Student: How does a nanobody grip a surface that mixes charged, greasy and aromatic side chains with exposed backbone? The target is an SH3 domain-containing protein from unclassified Anaerolineae, possibly just one domain of it.

Target: MSRTSSTPQVEITPTSTMGPELPPSPTPPELPEQDFDHGQLVTVFGTGGDGLRLRNAPDLDAAIGFLGLENEVFRVIDGPIDSDGYIWWYLVNPYEGSKSGWAVANYLRSADAP

Starting nanobody: QVQLVESGGGLVQPGGSLRLSCAASGFPISTYIMGWYRQAPGKQRELVARFVSENSTDYADSVKGRFTISGDNAKNTVYLQMNSLKPEDTAVYYCNALGGRYPPLLGDESYWGQGTQVTVSS

Here is the predicted structure of the unmutated complex.
């Protein structure tokens, strides 16, 4: 067990479930703010580069329609909805309406001045 | 069991075309971020194209205008259409599915296929 952590794995035969050199997933940050106003701007924050999934429904098994990148700005259009243990908001990119979907609040924050 | 199986690689002359397929099982592709990566000998694996939906795709600068990623939810398959192939495109091409559930999001459920070789040579 301890022996396997010393060598970065070159994926000769990638496993379907493995990411051995990745750090354990962090505990999600304490939710910074869950009480957004409709029409408010928010930014994607804290995804670690993996992006925020915008889904067709407020649930973890819903199809992903768009991937919001770190610091990308969205307008809150609907929500909150409590589903699957998370608070979800419906977001729309203010410049491109097809960039939209339900996203968990964990990786959103108010888009106040930087 | 999540499984990704690539096919469609081969030897092709410069300027030629290939279509890669990535058949997924164990999950609907619509619920994952699907992607194609490639790795040439002695180089790091690099992103080639990413597919989330028909309206959410992304491409490496080196392949824009030549490669097209697409998905067929009914066949649970992602495709990479590669046109105007160059010797520099020679690599093993890997399908990737980036899954994650909130929380945690980061990388814990990233799945890879075994790869398919693409060789562009006269």
């Amino acid at each position: 067990m301890s022996r396997t952590s010393s060598t970065p794995q070159v994926e000769i035969t990638p496993t379907s479930t493995m990411g051995p050199e990745l750090p354990p997933s962090p505990t999600p940050p304490e939710l910074p703010e869950q009480d957004f106003d409709h029409g408010q701007l928010v930014t994607v924050f804290g995804t670690g580069g993996d992006g925020l999934r915008l889904r067709n429904a407020p649930d973890l098994d819903a199809a992903i329609g768009f991937l919001g990148l770190e610091n990308e700005v969205f307008r809150v259009i609907d929500g909150p909805i409590d589903s699957d243990g998370y608070i979800w908001w419906y977001l729309v990119n203010p410049y491109e309406g097809s960039k939209s979907g339900w996203a968990v609040a964990n990786y959103l924050r108010s888009a106040d001045a930087p | 069991q999540v499984q990704l199986v690539e096919s469609g690689g081969g030897l092709v002359q410069p300027g030629g075309s290939l279509r890669l397929s990535c058949a997924a099982s164990g999950f609907p592709i619509s619920t994952y971020i699907m992607g194609w990566y490639r790795q040439a000998p002695g180089k790091q694996r690099e992103l080639v194209a990413r597919f989330v939906s028909e309206n959410s795709t992304d491409y490496a600068d080196s392949v824009k205008g030549r490669f097209t990623i697409s998905g067929d939810n009914a066949k649970n398959t992602v495709y990479l259409q590669m046109n105007s192939l160059k010797p520099e495109d020679t690599a093993v091409y890997y399908c990737n599915a980036l899954g994650g559930r909130y929380p945690p999001l980061l990388g814990d459920e990233s799945y890879w296929g075994q790869g398919t070789q693409v060789t562009v040579s006269s």

Tutor: It has to offset the cost of stripping water from polar groups while fitting the nonpolar ones. All structures and binding effects here are computed; none are measured. Numbering runs sequentially along each chain, with no antibody scheme. Substitutions are always in the binder, and each variant is compared with the baseline, the best design so far.

Student: Does Thr31Ala with Gly100Glu outperform the starting design?

Tutor: Yes, by a large predicted margin, so it becomes the baseline. In CDR3, Gly100 only grazes target Arg55, whereas Glu100 forms salt bridges with target Arg53 and Arg55. In CDR1, Ala31 replaces glancing contacts with packing on target Asp61 and a backbone hydrogen bond to Arg55. Charge pairing plausibly helps, but both residues change and the pose shifts.

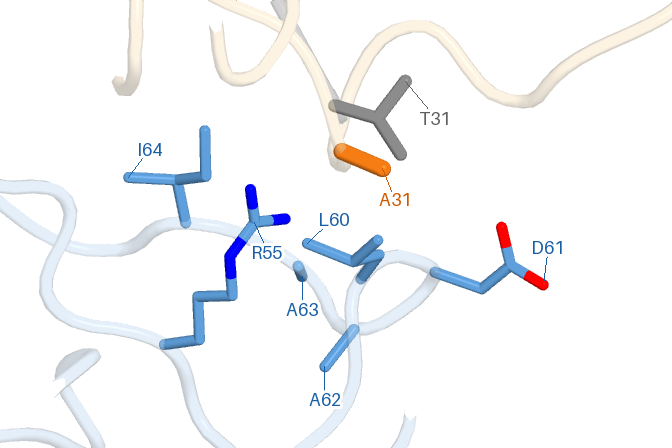
Thr31Ala beside target Arg55 and Asp61, with the old side chain gray, the new orange and the target blue. These views use one predicted model apiece and draw its polar contacts as dashes; the text counts only contacts that most of the models share.

Student: Does Ile33Asp with Leu98Glu and Arg101Thr gain or lose affinity?

Tutor: It loses heavily in the prediction, with no reliable pose. It gives up Ile33's packing on target Arg53 and Leu67, Leu98's on target Asp50, and Arg101's salt bridge to Asp50. Any of these could matter.

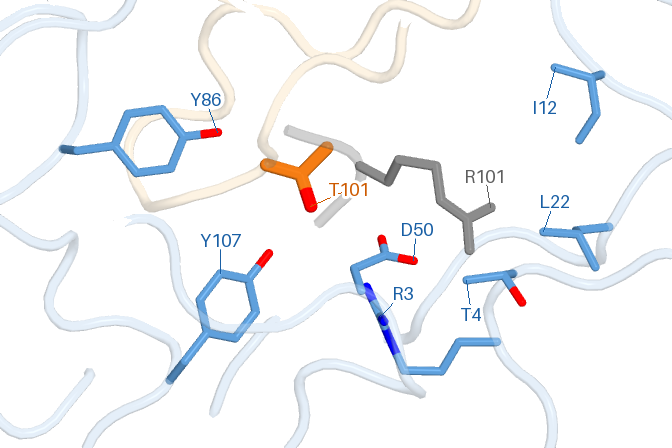
Arg101Thr overlaid on the earlier pose, near target Asp50.

Student: Is Ser56Gln with Leu98Asp predicted to be the better binder?

Tutor: No, comparable, so the baseline stays. In CDR2, Gln56 packs against target Phe66 and Leu67, which serine only brushes, and hydrogen-bonds to Leu67's backbone. Asp98 bridges to target Arg53 but sits near the like-charged Asp50. Gains and costs may cancel.

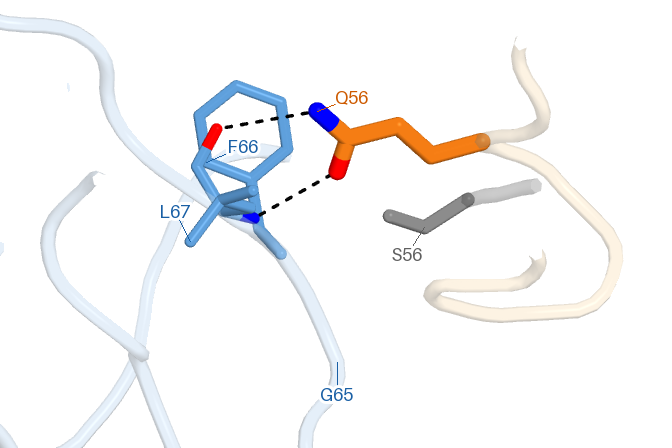
Ser56Gln beside target Gly65, Phe66 and Leu67.

Student: Which way would Arg50Leu with Leu98Trp move binding?

Tutor: Downward, as modelled. Leucine cannot replace Arg50's hydrogen bond to the backbone of target Gly49. Trp98 still lies against target Asp50 but loses the backbone bond to Arg53, perhaps because its bulk displaces the loop.

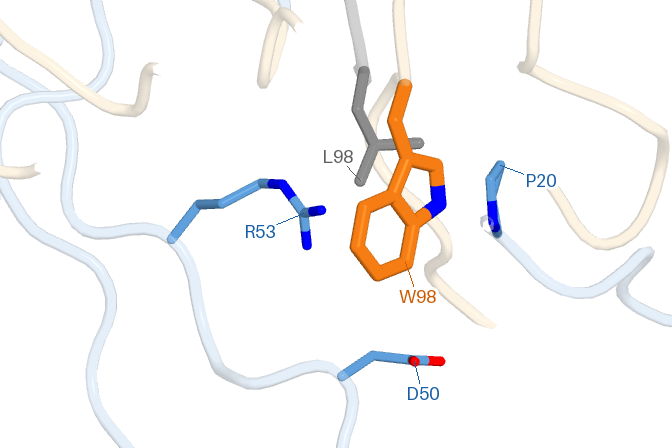
Leu98Trp near target Asp50 and Arg53.

Student: Does Tyr32Trp with Pro104Met outperform the baseline?

Tutor: No, it is predicted to underperform. Trp32, like tyrosine, only skims the target, while Met104 loses proline's packing on target Tyr86. Proline's rigidity may help shape CDR3.

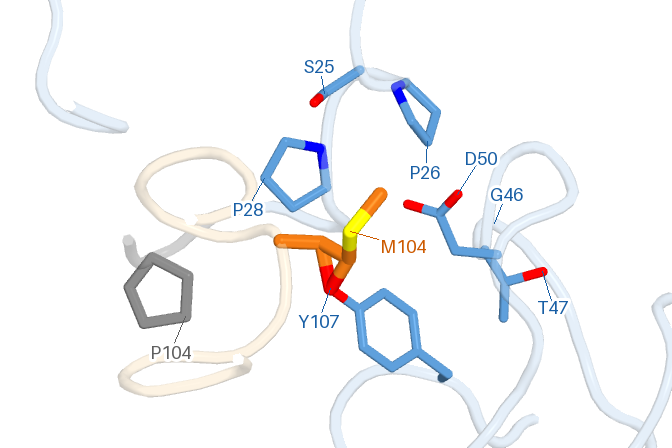
Pro104Met near target Pro26 and Pro28, with the old binder overlaid on the new pose.

Student: What happens to affinity with Glu100Gln and Glu109Gly?

Tutor: Predicted affinity drops sharply. Gln100 hydrogen-bonds to target Arg53, but both salt bridges vanish. Position 109 has no stable contact either way, so the missing charge at 100 is the likelier cause.

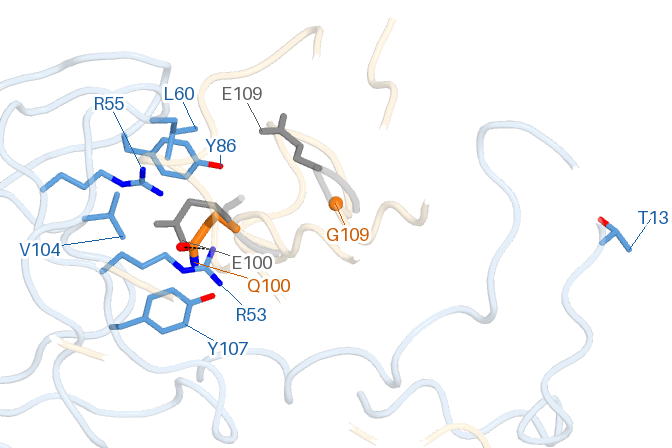
Glu100Gln and Glu109Gly, with target Arg53 and Arg55.

Student: Is Ile33Gln with Pro103Gln the better binder?

Tutor: No, predicted much worse, without a dependable pose. Ile33's nonpolar contact with target Arg53 and Leu67 is traded for a polar amide. Replacing Pro103, whose backbone bonds to target Asn106, may also loosen the loop.

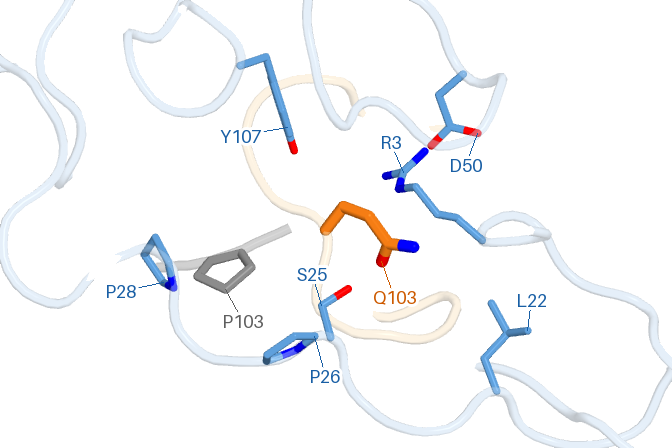
Pro103Gln overlaid on the earlier pose, near target Pro26 and Tyr107.

Student: Where would Val52Phe with Tyr102Arg take binding?

Tutor: Steeply downward in the model. Phe52 keeps valine's contact with target Leu67 but loses Ile64. Arg102 abandons tyrosine's contacts with target Tyr86 and Tyr107 for Leu60 and a salt bridge with Asp61. A new ion pair evidently need not compensate for a rearranged interface.

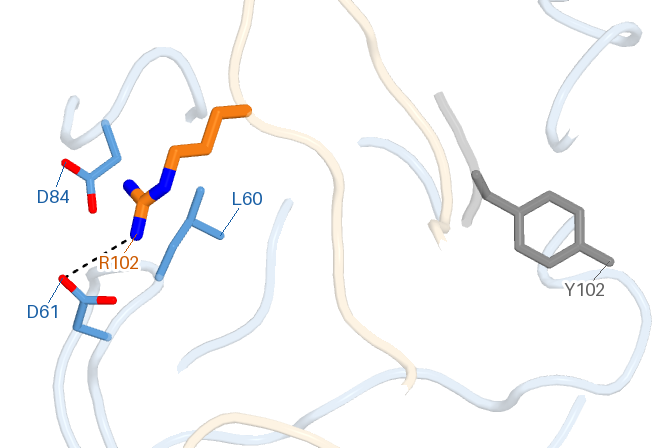
Tyr102Arg near target Leu60 and Asp61, with the old binder overlaid on the new pose.

Student: Does Val52Thr with Leu105Phe beat the baseline?

Tutor: No, it is predicted to fall far short. Threonine matches valine's shape but carries a hydroxyl, and packing on target Ile64 and Leu67 dwindles to a graze of Leu67. Phe105 also loses leucine's contact with target Tyr86.

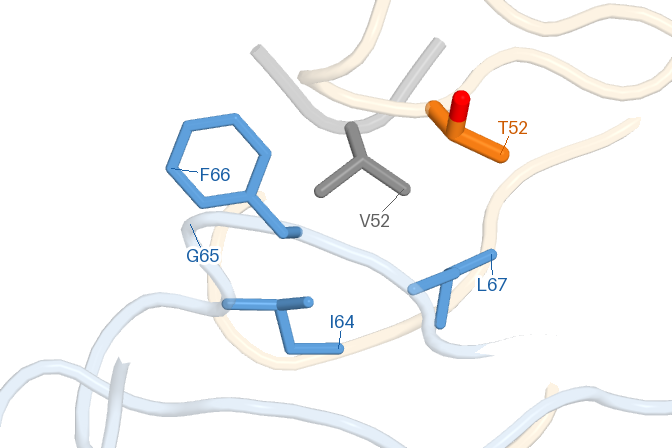
Val52Thr beside target Ile64 and Leu67.

Student: Does Arg101Glu with Asp108Phe gain or lose affinity?

Tutor: It loses predicted affinity. Position 101 switches its salt bridge from target Asp50 to Arg55, while binder Glu100 loses its bridge to target Arg53. The neighboring acids may compete. Phe108 makes only a glancing contact where aspartate has nothing stable.

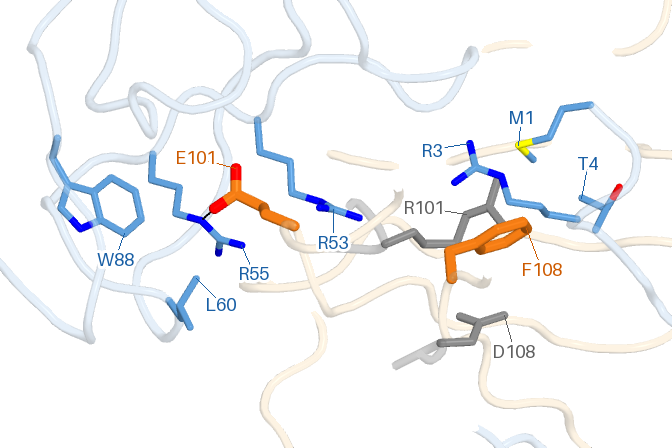
Arg101Glu and Asp108Phe with target Arg53 and Arg55, the old binder overlaid on the new pose.

Student: Is the variant with Pro28Thr, Ser56Gln and Tyr102Leu the better binder?

Tutor: Yes, predicted better, and all three carry forward. Leu102 gives up tyrosine's backbone bond to target Tyr86 but nestles among target Leu60, Tyr86, Val104, Asn106 and Tyr107, a largely hydrophobic patch. Gln56 again engages target Phe66 and Leu67, and position 28 stays without stable contact. The new packing plausibly outweighs Glu100's lost bridge to target Arg53, though no substitution is isolated.

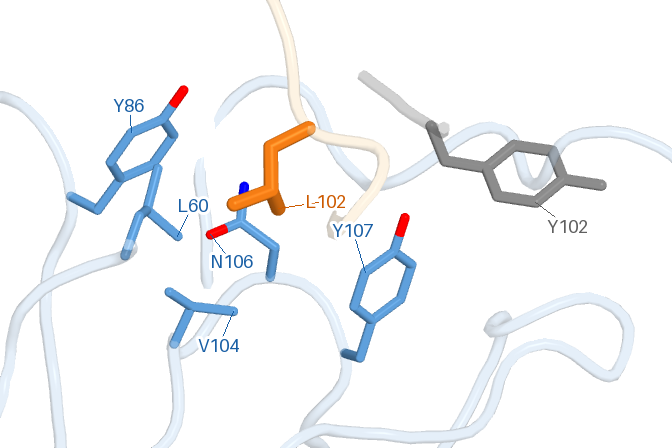
Tyr102Leu among target Tyr86, Val104 and Tyr107, with the old binder overlaid on the new pose.

Student: In what direction would Ser30Asp with Glu100Met move binding?

Tutor: Far downward, by prediction, and no convincing pose emerges. Methionine cannot keep Glu100's salt bridge with target Arg55. Ser30 lies against target Ala63 and pairs backbones with Ile64, a close fit that may not tolerate charge.

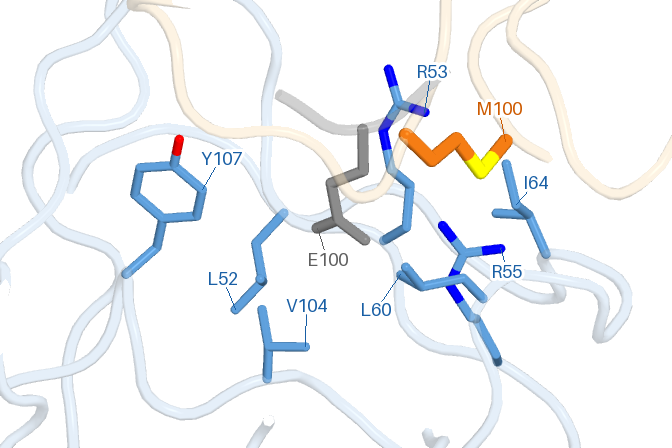
Glu100Met overlaid on the earlier pose, near target Arg53 and Arg55.

Student: Does Ile33Val with Glu100Asn outperform the baseline?

Tutor: No, it underperforms in the model. The shorter Val33 keeps target Leu67 but no longer reaches Arg53. Asn100 offers target Arg55 a hydrogen bond in place of a salt bridge.

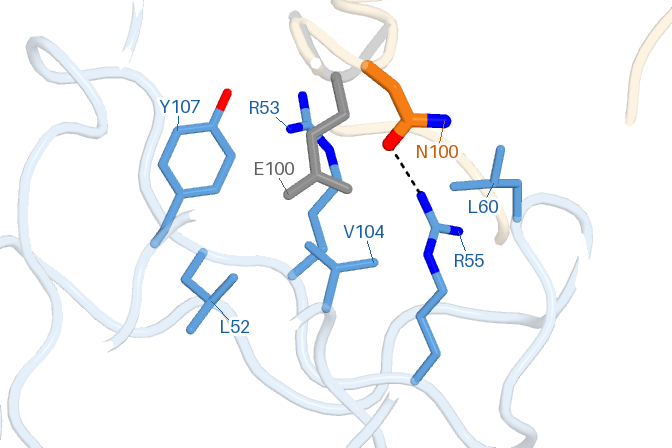
Glu100Asn near target Arg53 and Arg55.

Student: How does affinity fare with Glu100Gln and Arg101Leu?

Tutor: It is expected to fall. Gln100 packs on target Arg53 and Tyr107, and Leu101 keeps a backbone bond to Tyr107, but their salt bridges to target Arg55 and Asp50 are gone. Those contacts seem a poor substitute for paired charges.

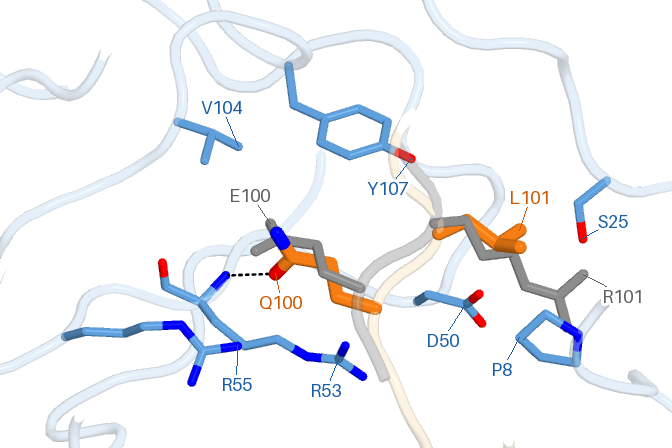
Arg101Leu and Glu100Gln, with target Asp50, Arg53 and Arg55.

Student: Is Val52Ile with Leu98Asp the better binder?

Tutor: Yes, predicted better, making it the baseline. Ile52 keeps the contact with target Leu67, and neighboring binder Ser53 gains packing on target Gly65. Asp98 trades packing on target Leu22 for a salt bridge with Arg53, retaining its backbone bond. Unlike in its earlier appearance, it shows no close approach to target Asp50, which may help, although Ile52 could also be responsible.

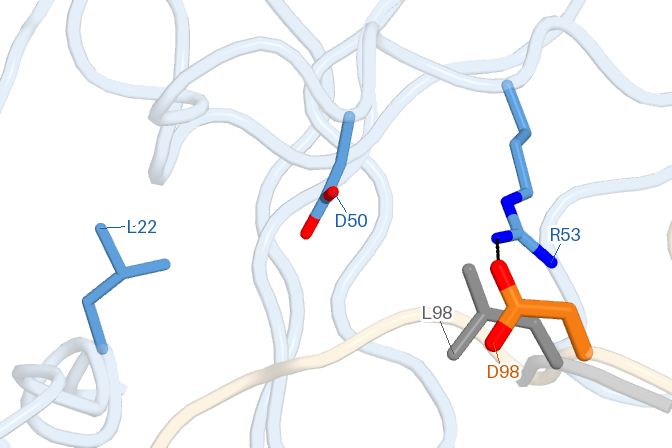
Leu98Asp with target Leu22, Asp50 and Arg53.

Student: Which way would Ile33Glu, Ser53Asp and Pro103Tyr move binding?

Tutor: Sharply downward, with no trustworthy pose predicted. Acids replace Ile33, on target Arg53 and Leu67, and Ser53, on target Gly65, where shedding water could be costly. Pro103, backbone-bonded to target Tyr86, changes too, so the cause is unresolved.

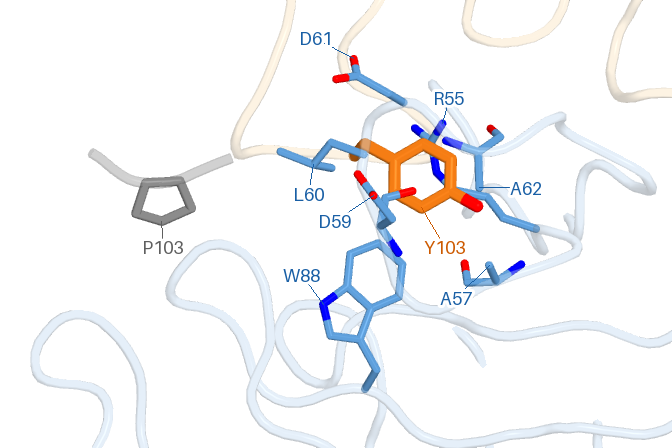
Pro103Tyr overlaid on the earlier pose, near target Leu60 and Asp61.

Student: Does Tyr32Asn with Ile33Ser outperform the baseline?

Tutor: No, it is predicted to do far worse. Position 32 remains marginal, while little Ser33 loses target Leu67 and merely brushes Arg53 and Ile64. Binder Asp98's salt bridge also goes, suggesting that Ile33 helps seat other contacts.

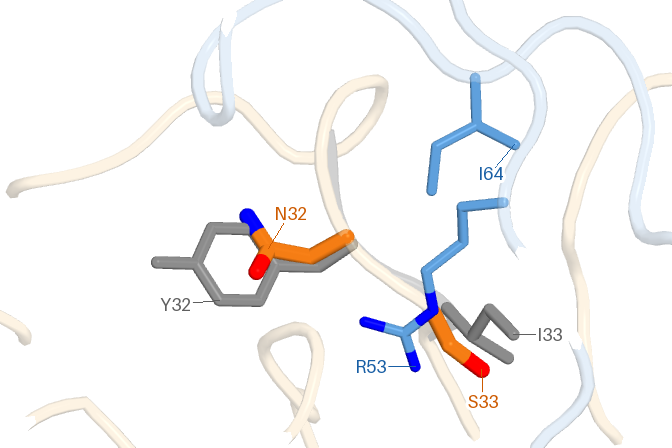
Ile33Ser and Tyr32Asn near target Arg53 and Ile64, with the old binder overlaid on the new pose.

Student: Does Glu100Ser with Leu102Gly gain or lose affinity?

Tutor: It loses, as computed. Ser100 still touches target Arg53 but cannot bridge to Arg55. Gly102 bonds to target Tyr107 through its backbone, yet has no side chain for leucine's patch. Binder Pro103 takes over part of that packing, apparently not enough.

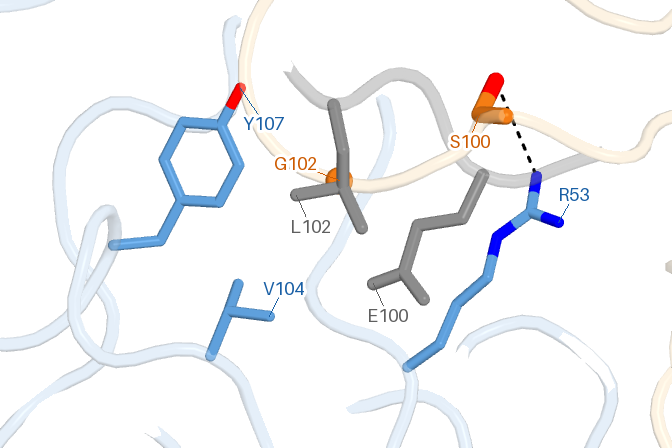
Glu100Ser and Leu102Gly with target Arg53, Val104 and Tyr107, the old binder overlaid on the new pose.

Student: Is Ile52Arg with Asp98Glu the better binder?

Tutor: No, predicted far worse. Arg52 still touches target Leu67, but binder Ser53 loses its hold on target Gly65. The longer Glu98 loses the bridge to target Arg53 and approaches Asp50, so reach seems to matter alongside charge.

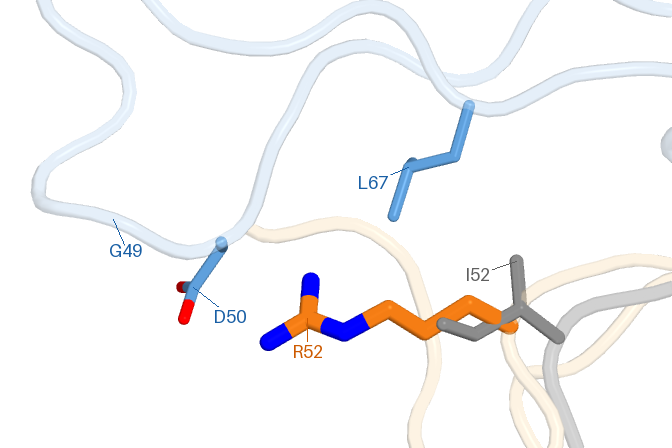
Ile52Arg with target Gly49, Asp50 and Leu67.

Student: Which design is best overall?

Tutor: The one carrying Pro28Thr, Thr31Ala, Val52Ile, Ser56Gln, Leu98Asp, Gly100Glu and Tyr102Leu. It is predicted to bind far better than the start, with a confidently modelled interface.

Final nanobody: QVQLVESGGGLVQPGGSLRLSCAASGFTISAYIMGWYRQAPGKQRELVARFISENQTDYADSVKGRFTISGDNAKNTVYLQMNSLKPEDTAVYYCNADGERLPPLLGDESYWGQGTQVTVSS

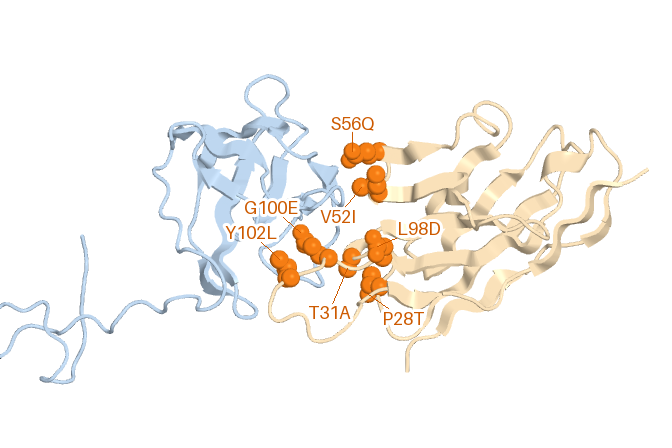
The final complex, target pale blue and binder pale orange, with side chains that differ from the start as orange spheres.

Student: What does this target want from a binder?

Tutor: The predictions favor matched charges in CDR3: Asp98 for target Arg53, Glu100 for target Arg55, and Arg101 for target Asp50. They favor aliphatic packing alongside, with Ile33 and Ile52 on target Leu67, and Leu102 among target Tyr86, Val104 and Tyr107. Small binder residues at 30, 31 and 53, together with Gln56, supply hydrogen bonds to or through backbone.

They disfavor neutralizing position 100, shrinking 33, placing polar groups at 33 or 52, lengthening the acid at 98, and replacing the CDR3 prolines. Since substitutions always come in groups, each preference is an inference, best supported at 33 and 100, where the pattern repeats.